The target is the sugar-non-specific nuclease inhibitor NuiA-like protein from Herpetosiphon.

Target sequence: MMSETDAPFTPYTWDATTPFSPEALANGQPIQTISLEQFFKNATSVQDWHGEAEKATVSQFQQLVEVLKAELTDIQVYRLGEINIDAYILGKDSAGKLVGLKTQLVET

Starting antibody Fv, numbered sequentially along each chain: VH: EVQLVQSGAEVKKPGASVKVSCKASGYTSTLYNIHWVRQAPGQGLEWIGGIIFLFGYTFYRRKFQGRVTMTADTSTSTVYMELSSLRSEDTAVYYCARNEDNNPSFFAYWGQGTLVTVSS VL: DVQVTQSPSSLSASVGDRVTITCRSSQSLLGSNGKNYLSWYLHKPGKAPQLLIYEASNRASGVPDRFSGSGSGTDFTLTISSLQPEDFATYYCQQNYGYPSTFGQGTKVEIK

In silico complex, binder last:
Amino acid sequence: MMSETDAPFTPYTWDATTPFSPEALANGQPIQTISLEQFFKNATSVQDWHGEAEKATVSQFQQLVEVLKAELTDIQVYRLGEINIDAYILGKDSAGKLVGLKTQLVET
Amino acid sequence: EVQLVQSGAEVKKPGASVKVSCKASGYTSTLYNIHWVRQAPGQGLEWIGGIIFLFGYTFYRRKFQGRVTMTADTSTSTVYMELSSLRSEDTAVYYCARNEDNNPSFFAYWGQGTLVTVSS
Amino acid sequence: DVQVTQSPSSLSASVGDRVTITCRSSQSLLGSNGKNYLSWYLHKPGKAPQLLIYEASNRASGVPDRFSGSGSGTDFTLTISSLQPEDFATYYCQQNYGYPSTFGQGTKVEIK
Repeated sequence: MMSETDAPFTPYTWDATTPFSPEALANGQPIQTISLEQFFKNATSVQDWHGEAEKATVSQFQQLVEVLKAELTDIQVYRLGEINIDAYILGKDSAGKLVGLKTQLVET
Repeated sequence: EVQLVQSGAEVKKPGASVKVSCKASGYTSTLYNIHWVRQAPGQGLEWIGGIIFLFGYTFYRRKFQGRVTMTADTSTSTVYMELSSLRSEDTAVYYCARNEDNNPSFFAYWGQGTLVTVSS
Repeated sequence: DVQVTQSPSSLSASVGDRVTITCRSSQSLLGSNGKNYLSWYLHKPGKAPQLLIYEASNRASGVPDRFSGSGSGTDFTLTISSLQPEDFATYYCQQNYGYPSTFGQGTKVEIK
């Protein structure tokens, strides 16, 4: 199961002087594109076994998804690699810049 | 030029809370990570946690979970760290620090530090 | 948690000496992008920490070329090729590969 809490999110901005493409982001790594909702599916879902700490974590991710949708348009999630995955959540801000979040995942 | 300016020294009693501010100046864009690091007397540097300014996303070291709250005020370009239930071992200099654009792996800019003294 | 351990804890040196400080990580800091998530800082009492080296080997802007970093994976070294009076300070390595970010315990470089 992918753990959304293994690494914190960090801000990311694409260099506006270079045309964006998923291939340029990946630099030869395998690419998978998924929706924002699919990427956060597990992290935003309350489970029957959750205590207060787990529910607070779910609430934090639910709030993050709401802020991402409020601040960005045309959001896409790019997953790069296979076992050690760099994940980029990217959309356009109000100035048209491509910005978002990066994290690292381990999937086996 | 990028500068991080912190609020002044605080003296607190055990059990109280302290709120330290970190105001960013010298840039006009959305903010990056702001991290908080402390150094107790005679000790090394200890990372507390951080916040992504634009998104309000926080991440705390486990030992501070439940006692620390970080917030951002976009209208004043200021981040706050509040530490509650203070103990004498929380006496330290508290620093805010910022990473470079697109490079979260290191802290390029640091505030001047805020001495928090917890004494009975 | 990823831990980093510095050696030595302190050393005494004279101006002009070559100084070497090591940092060992409990796990590899080499990311899939080929970068090592290790940095070095200089810290003097009453001042903010100052970044010296990022990504194991890159000097930060304005840092003199007598400072160099090397290593990859789990073993890293900070070298000061010819110690200057302003270099007497405490040095820290920091890993930022994994959460929580952690600092080494510090290496105090003192005047001999």

All structures and outcomes described here are computational predictions, and none has been checked by experiment.

The first round makes heavy N33T, replacing a CDR-H1 asparagine that rests against Pro11 in a target loop. Predicted affinity rises sharply, and this becomes the working design. The threonine only grazes Pro11, but heavy Phe55 gains contact with target Leu64, and heavy Tyr57 forms a hydrogen bond to the backbone of target Phe9. Meanwhile, heavy Asn102 leaves target Tyr12, and light Ser32 loses its hydrogen bond to target Asp86. The shorter side chain may let neighbouring CDR-H2 settle more comfortably.

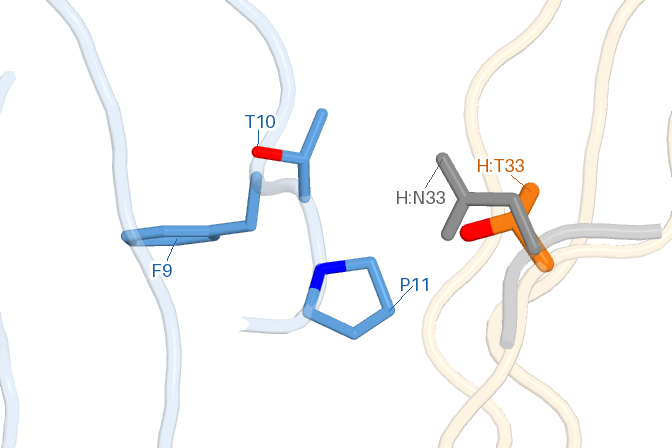
Heavy N33T beside target Phe9, Thr10 and Pro11, with the old side chain gray, the new one orange and the target's residues blue. In every panel, a dashed line is a polar contact in that particular model; the text counts only contacts that most of the models share.

Next door, heavy Y32W replaces a tyrosine that just brushes target Pro11. The substitution is predicted to be harmful and is dropped. Tryptophan finds no lasting contact with the target, and heavy Phe55 loses a contact with target Glu71. The larger ring may fit poorly within CDR-H1.

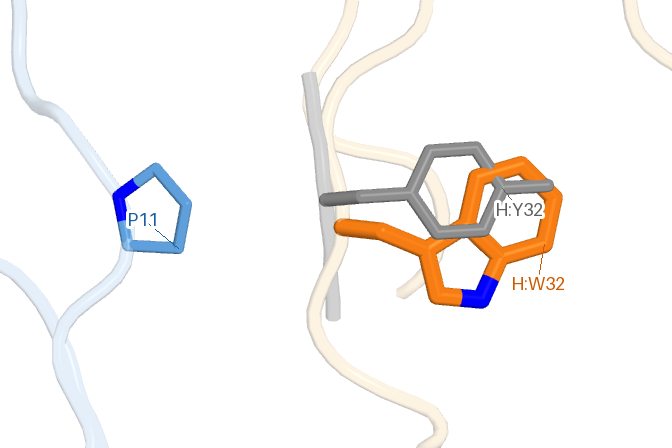
Heavy Y32W near target Pro11.

In CDR-H2, heavy Y57W changes a tyrosine that lies against target Pro8, Phe9 and Leu64 and hydrogen-bonds to the Phe9 backbone. This is predicted to diminish binding greatly, so the tyrosine stays. Tryptophan touches target Phe9, Gln60, Phe61 and Leu64, but the hydrogen bond is gone, the antibody shifts, and heavy Phe55 comes off Leu64. The indole probably needs more room than the site offers.

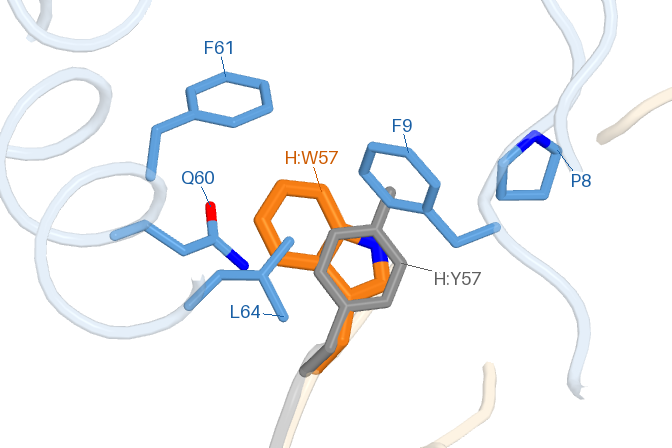
Heavy Y57W among target Pro8, Phe9, Gln60, Phe61 and Leu64.

Heavy L31V shortens a CDR-H1 leucine that contacts target Pro11 and Val99. It is predicted to boost binding and joins N33T in the working design. Valine keeps both partners. Around it, heavy Thr30 gains a hydrogen bond to target Asp93, heavy Ile52 meets target Leu101, and heavy Phe55 trades target Leu64 and Glu71 for Leu72, while heavy Tyr57 lets go of target Pro8. A more compact hydrophobic group seems to cover the same patch while letting its neighbours sit better.

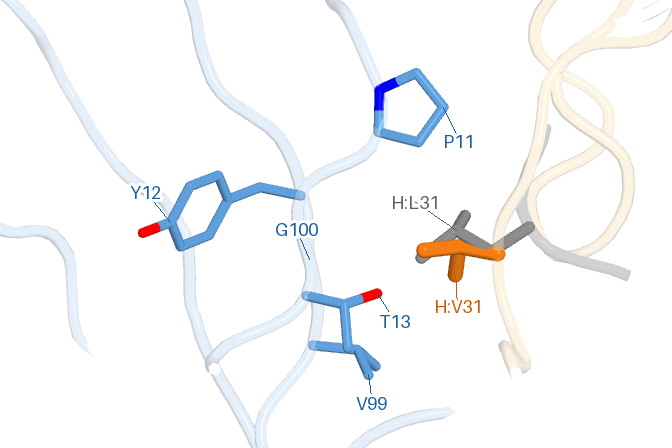
Heavy L31V with target Pro11, Tyr12, Thr13, Val99 and Gly100.

The following round, heavy Y32N, exchanges the ring at the edge of target Pro11 for a small amide. Predicted affinity falls, and the tyrosine is retained. Asparagine makes the same glancing contact, so the interface offers no clear explanation.

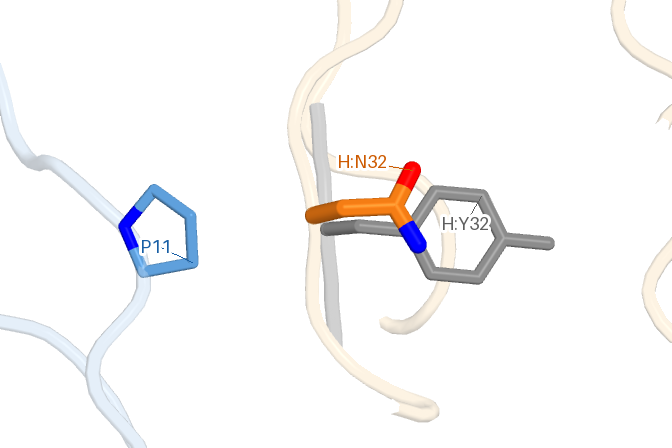
Heavy Y32N beside target Pro11.

Heavy Y32V puts a branched hydrophobic residue in place of that same tyrosine by target Pro11. The substitution is predicted to diminish binding and is set aside. Valine also just skims the proline. With larger, polar and aliphatic replacements all faring worse, the tyrosine may matter mainly for supporting the shape of its own loop.

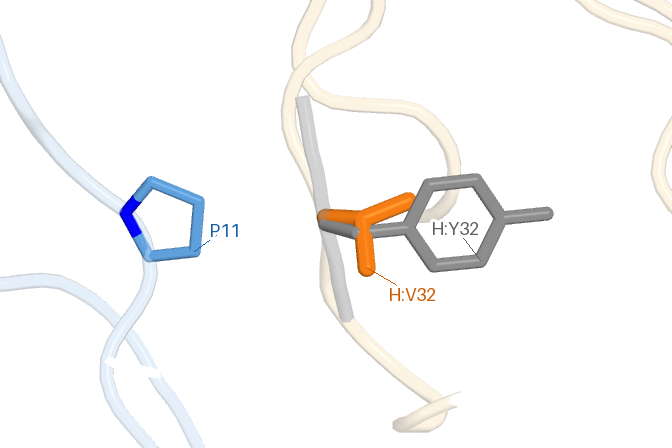
Heavy Y32V beside target Pro11.

Over in CDR-L1, light G31N adds a side chain where glycine has no stable contact with the target. It is predicted to be helpful and is carried forward with the two heavy-chain substitutions. The asparagine has no stable target partner either, so contacts do not account for the gain. One possibility is that replacing glycine makes the loop less flexible.

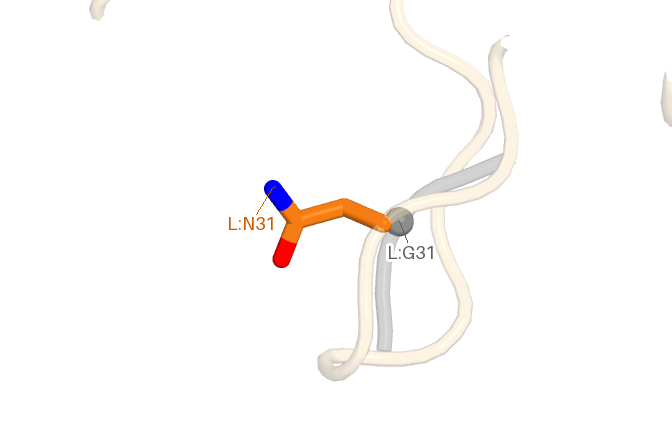
Light G31N, with no target residue close enough to be drawn.

Heavy F55I alters a CDR-H2 phenylalanine that spans target Val67 and Leu68 on a helix, and Leu72, Gly100 and Leu101 nearby. Predicted affinity falls, so the working design keeps its phenylalanine. Isoleucine reaches only Leu68. Being hydrophobic is apparently not enough here, since it seems to take a broad ring to bridge from the helix to the strand carrying Leu101.

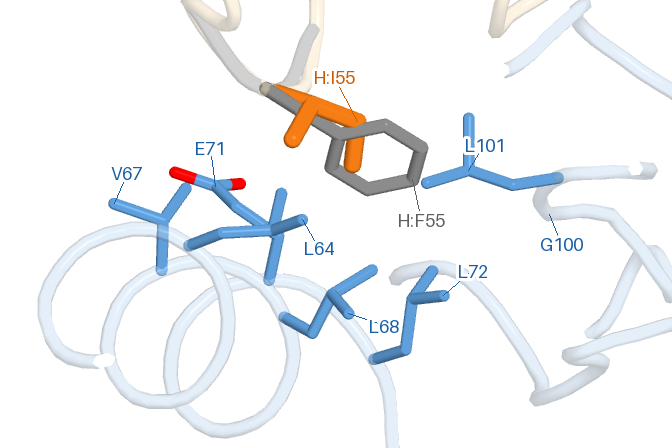
Heavy F55I with target Leu64, Val67, Leu68, Glu71, Leu72, Gly100 and Leu101.

In CDR-L3, light Y99L replaces a tyrosine that leans on target Pro8. This is predicted to be harmless, though without benefit, and is not adopted. Leucine sits against the same proline, which suggests that the contact needs some nonpolar surface but neither a ring nor a hydroxyl.

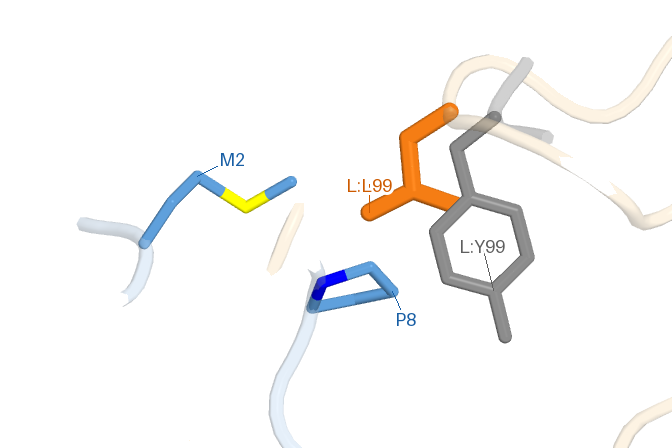
Light Y99L near target Met2 and Pro8.

Heavy Y57F removes the hydroxyl from a tyrosine that now contacts target Phe9 and Leu64. Predicted affinity is about level, and the working design stands. Phenylalanine keeps both contacts and adds target Gln60 and Phe61. Elsewhere, light Asn31 gains a hydrogen bond to target Gln104, and heavy Ile52 loses target Pro11. The hydroxyl looks dispensable, consistent with its earlier backbone hydrogen bond already being absent from the working design.

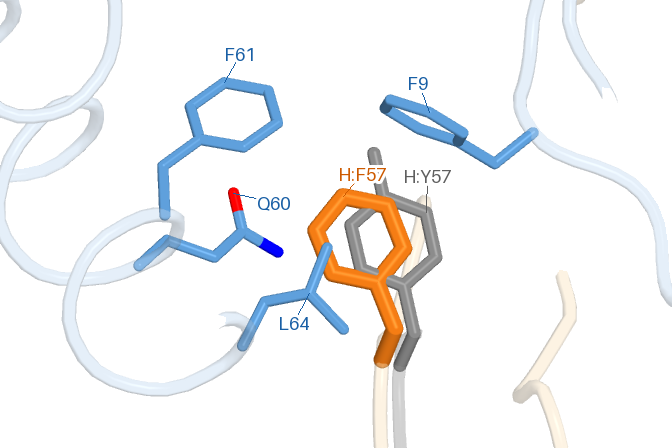
Heavy Y57F among target Phe9, Gln60, Phe61 and Leu64.

Light P100S changes a CDR-L3 proline that has no consistent partner on the target. The substitution is predicted to leave binding much as it is, and the proline stays. Serine does not engage the target either, although adjacent light Tyr99 picks up target Asp6. The interface seems not to depend on proline's rigidity here.

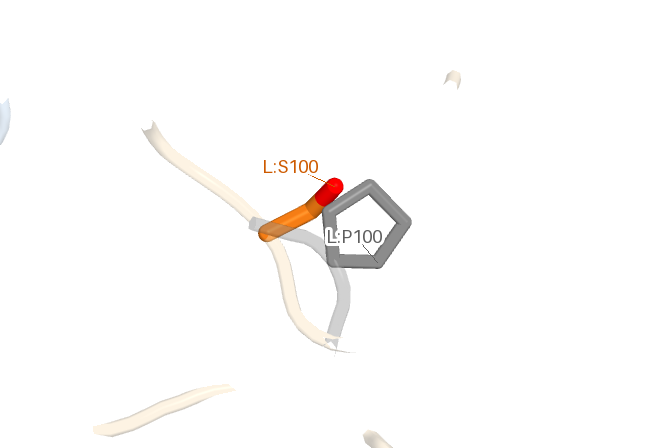
Light P100S, with no target residue near enough to show.

With heavy Y57R, a long, charged side chain replaces the ring lying on target Phe9 and Leu64. Predicted affinity falls steeply, and the variant is discarded. Arginine holds only Leu64, and the binding orientation moves, with heavy Asn102 settling against target Thr13 and heavy Thr30 no longer packing against target Asp93. A flexible cation is probably a poor match for this nonpolar patch. Together with the tryptophan and phenylalanine results, this points to a preference for a single six-membered ring.

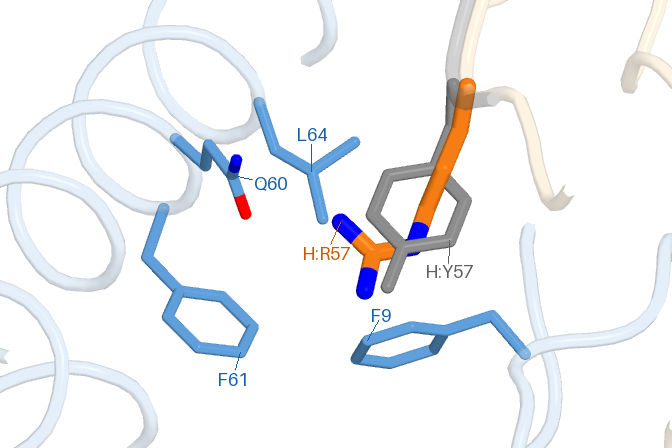
Heavy Y57R among target Phe9, Gln60, Phe61 and Leu64.

In CDR-H3, heavy N102D replaces an asparagine that touches target Tyr12 and hydrogen-bonds to the backbone of target Thr13. It is predicted to be very harmful and is not kept. Aspartate loses both interactions, and the packing of heavy Thr30 against target Asp93 goes too. Asparagine and aspartate are nearly the same shape, so the likely cause is chemical: a carboxylate cannot donate a hydrogen bond as the amide can, and its charge is costly to bury.

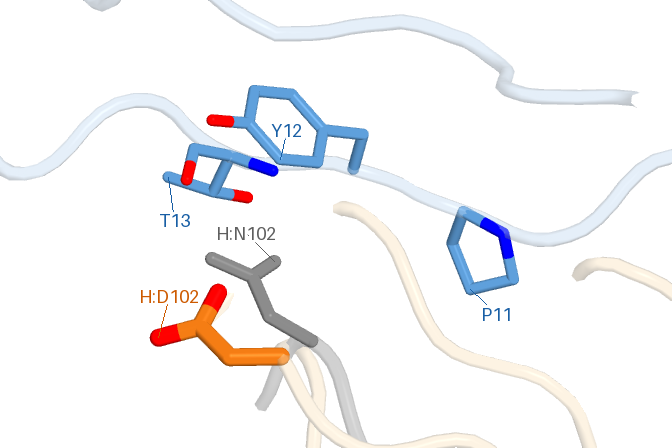
Heavy N102D with target Pro11, Tyr12 and Thr13.

Another round returns to heavy Y32N, now with light G31N in place and the tyrosine still only brushing target Pro11. Here it is predicted to diminish binding severely, and the tyrosine again remains. Asparagine keeps the faint proline contact, so the contacts explain neither the loss nor why it is larger than before. A structural role for the tyrosine is still plausible.

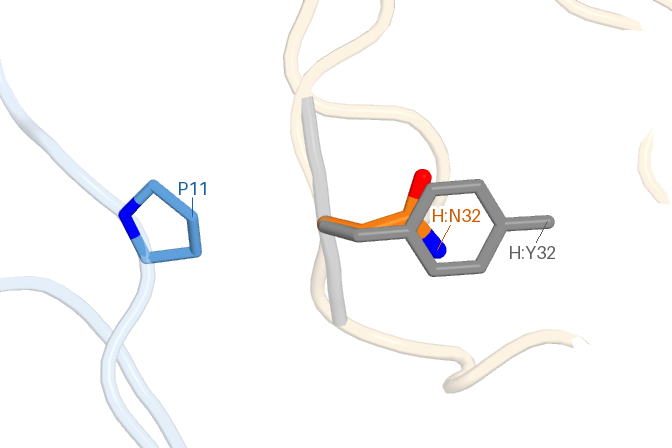
Heavy Y32N next to target Pro11.

Heavy D101E lengthens a CDR-H3 aspartate that makes no persistent contact with the target. Predicted affinity hardly moves, and the substitution is left out. Glutamate reaches target Thr13, and the backbone of heavy Thr28 hydrogen-bonds to target Lys97, while heavy Thr30 loses its packing against target Asp93. These changes may offset one another, or may each be worth little.

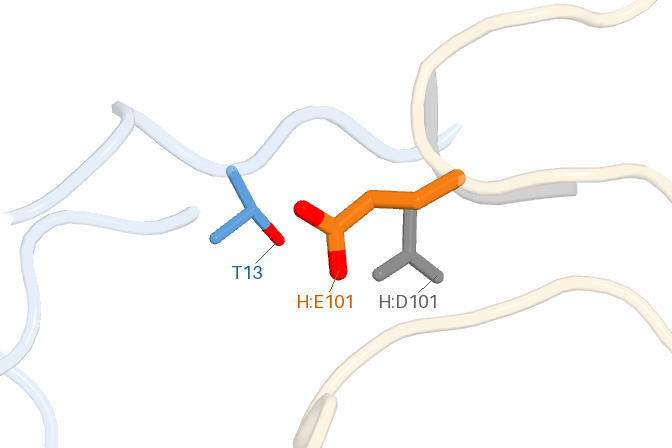
Heavy D101E beside target Thr13.

The best design overall carries heavy N33T, heavy L31V and light G31N. Its predicted binding is far better than that of the starting Fv, and its interface is modelled with confidence.

Final sequence: VH: EVQLVQSGAEVKKPGASVKVSCKASGYTSTVYTIHWVRQAPGQGLEWIGGIIFLFGYTFYRRKFQGRVTMTADTSTSTVYMELSSLRSEDTAVYYCARNEDNNPSFFAYWGQGTLVTVSS VL: DVQVTQSPSSLSASVGDRVTITCRSSQSLLNSNGKNYLSWYLHKPGKAPQLLIYEASNRASGVPDRFSGSGSGTDFTLTISSLQPEDFATYYCQQNYGYPSTFGQGTKVEIK

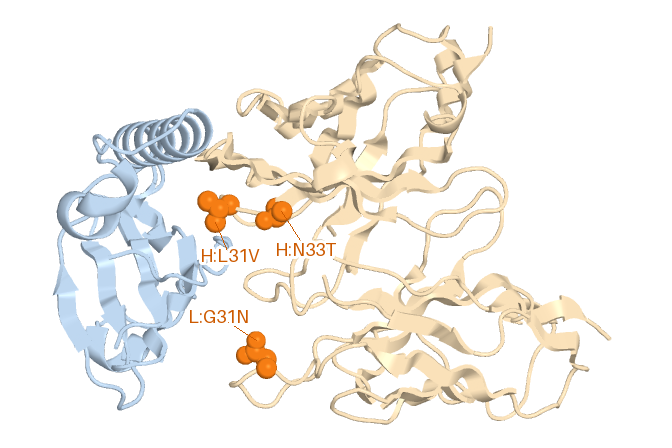
The whole final complex, with the target pale blue, the binder pale orange and the side chains that differ from the start as orange spheres.

For this target, the predictions favor a binder whose heavy chain covers the target loop from Pro8 to Thr13 and the adjoining hydrophobic surface of helix and strand. CDR-H2 supplies much of the packing. Heavy position 55 does better with phenylalanine than isoleucine, reaching from target Val67 and Leu68 across to Leu101. Heavy position 57 takes tyrosine or phenylalanine against target Phe9 and Leu64. Heavy Ile52 also lies across the loop and Leu101, though no round varies it.

In CDR-H1, the models prefer compact residues near target Pro11, namely heavy Val31 and Thr33, with Tyr32 preserved between them. In CDR-H3, they favor the neutral amide of heavy Asn102 facing the backbone of target Thr13. Hydrogen bonds from heavy Thr30 to target Asp93 and from the heavy Thr58 backbone to target Gln60 add polar contacts of untested value. The light chain contributes little direct contact: it accepts tyrosine or leucine at position 99 and does better with asparagine than glycine at 31.

The changes to avoid, on these predictions, are tryptophan or arginine at heavy 57, aspartate at heavy 102, loss of the ring at heavy 55, and replacement of heavy Tyr32, however little of the target it touches.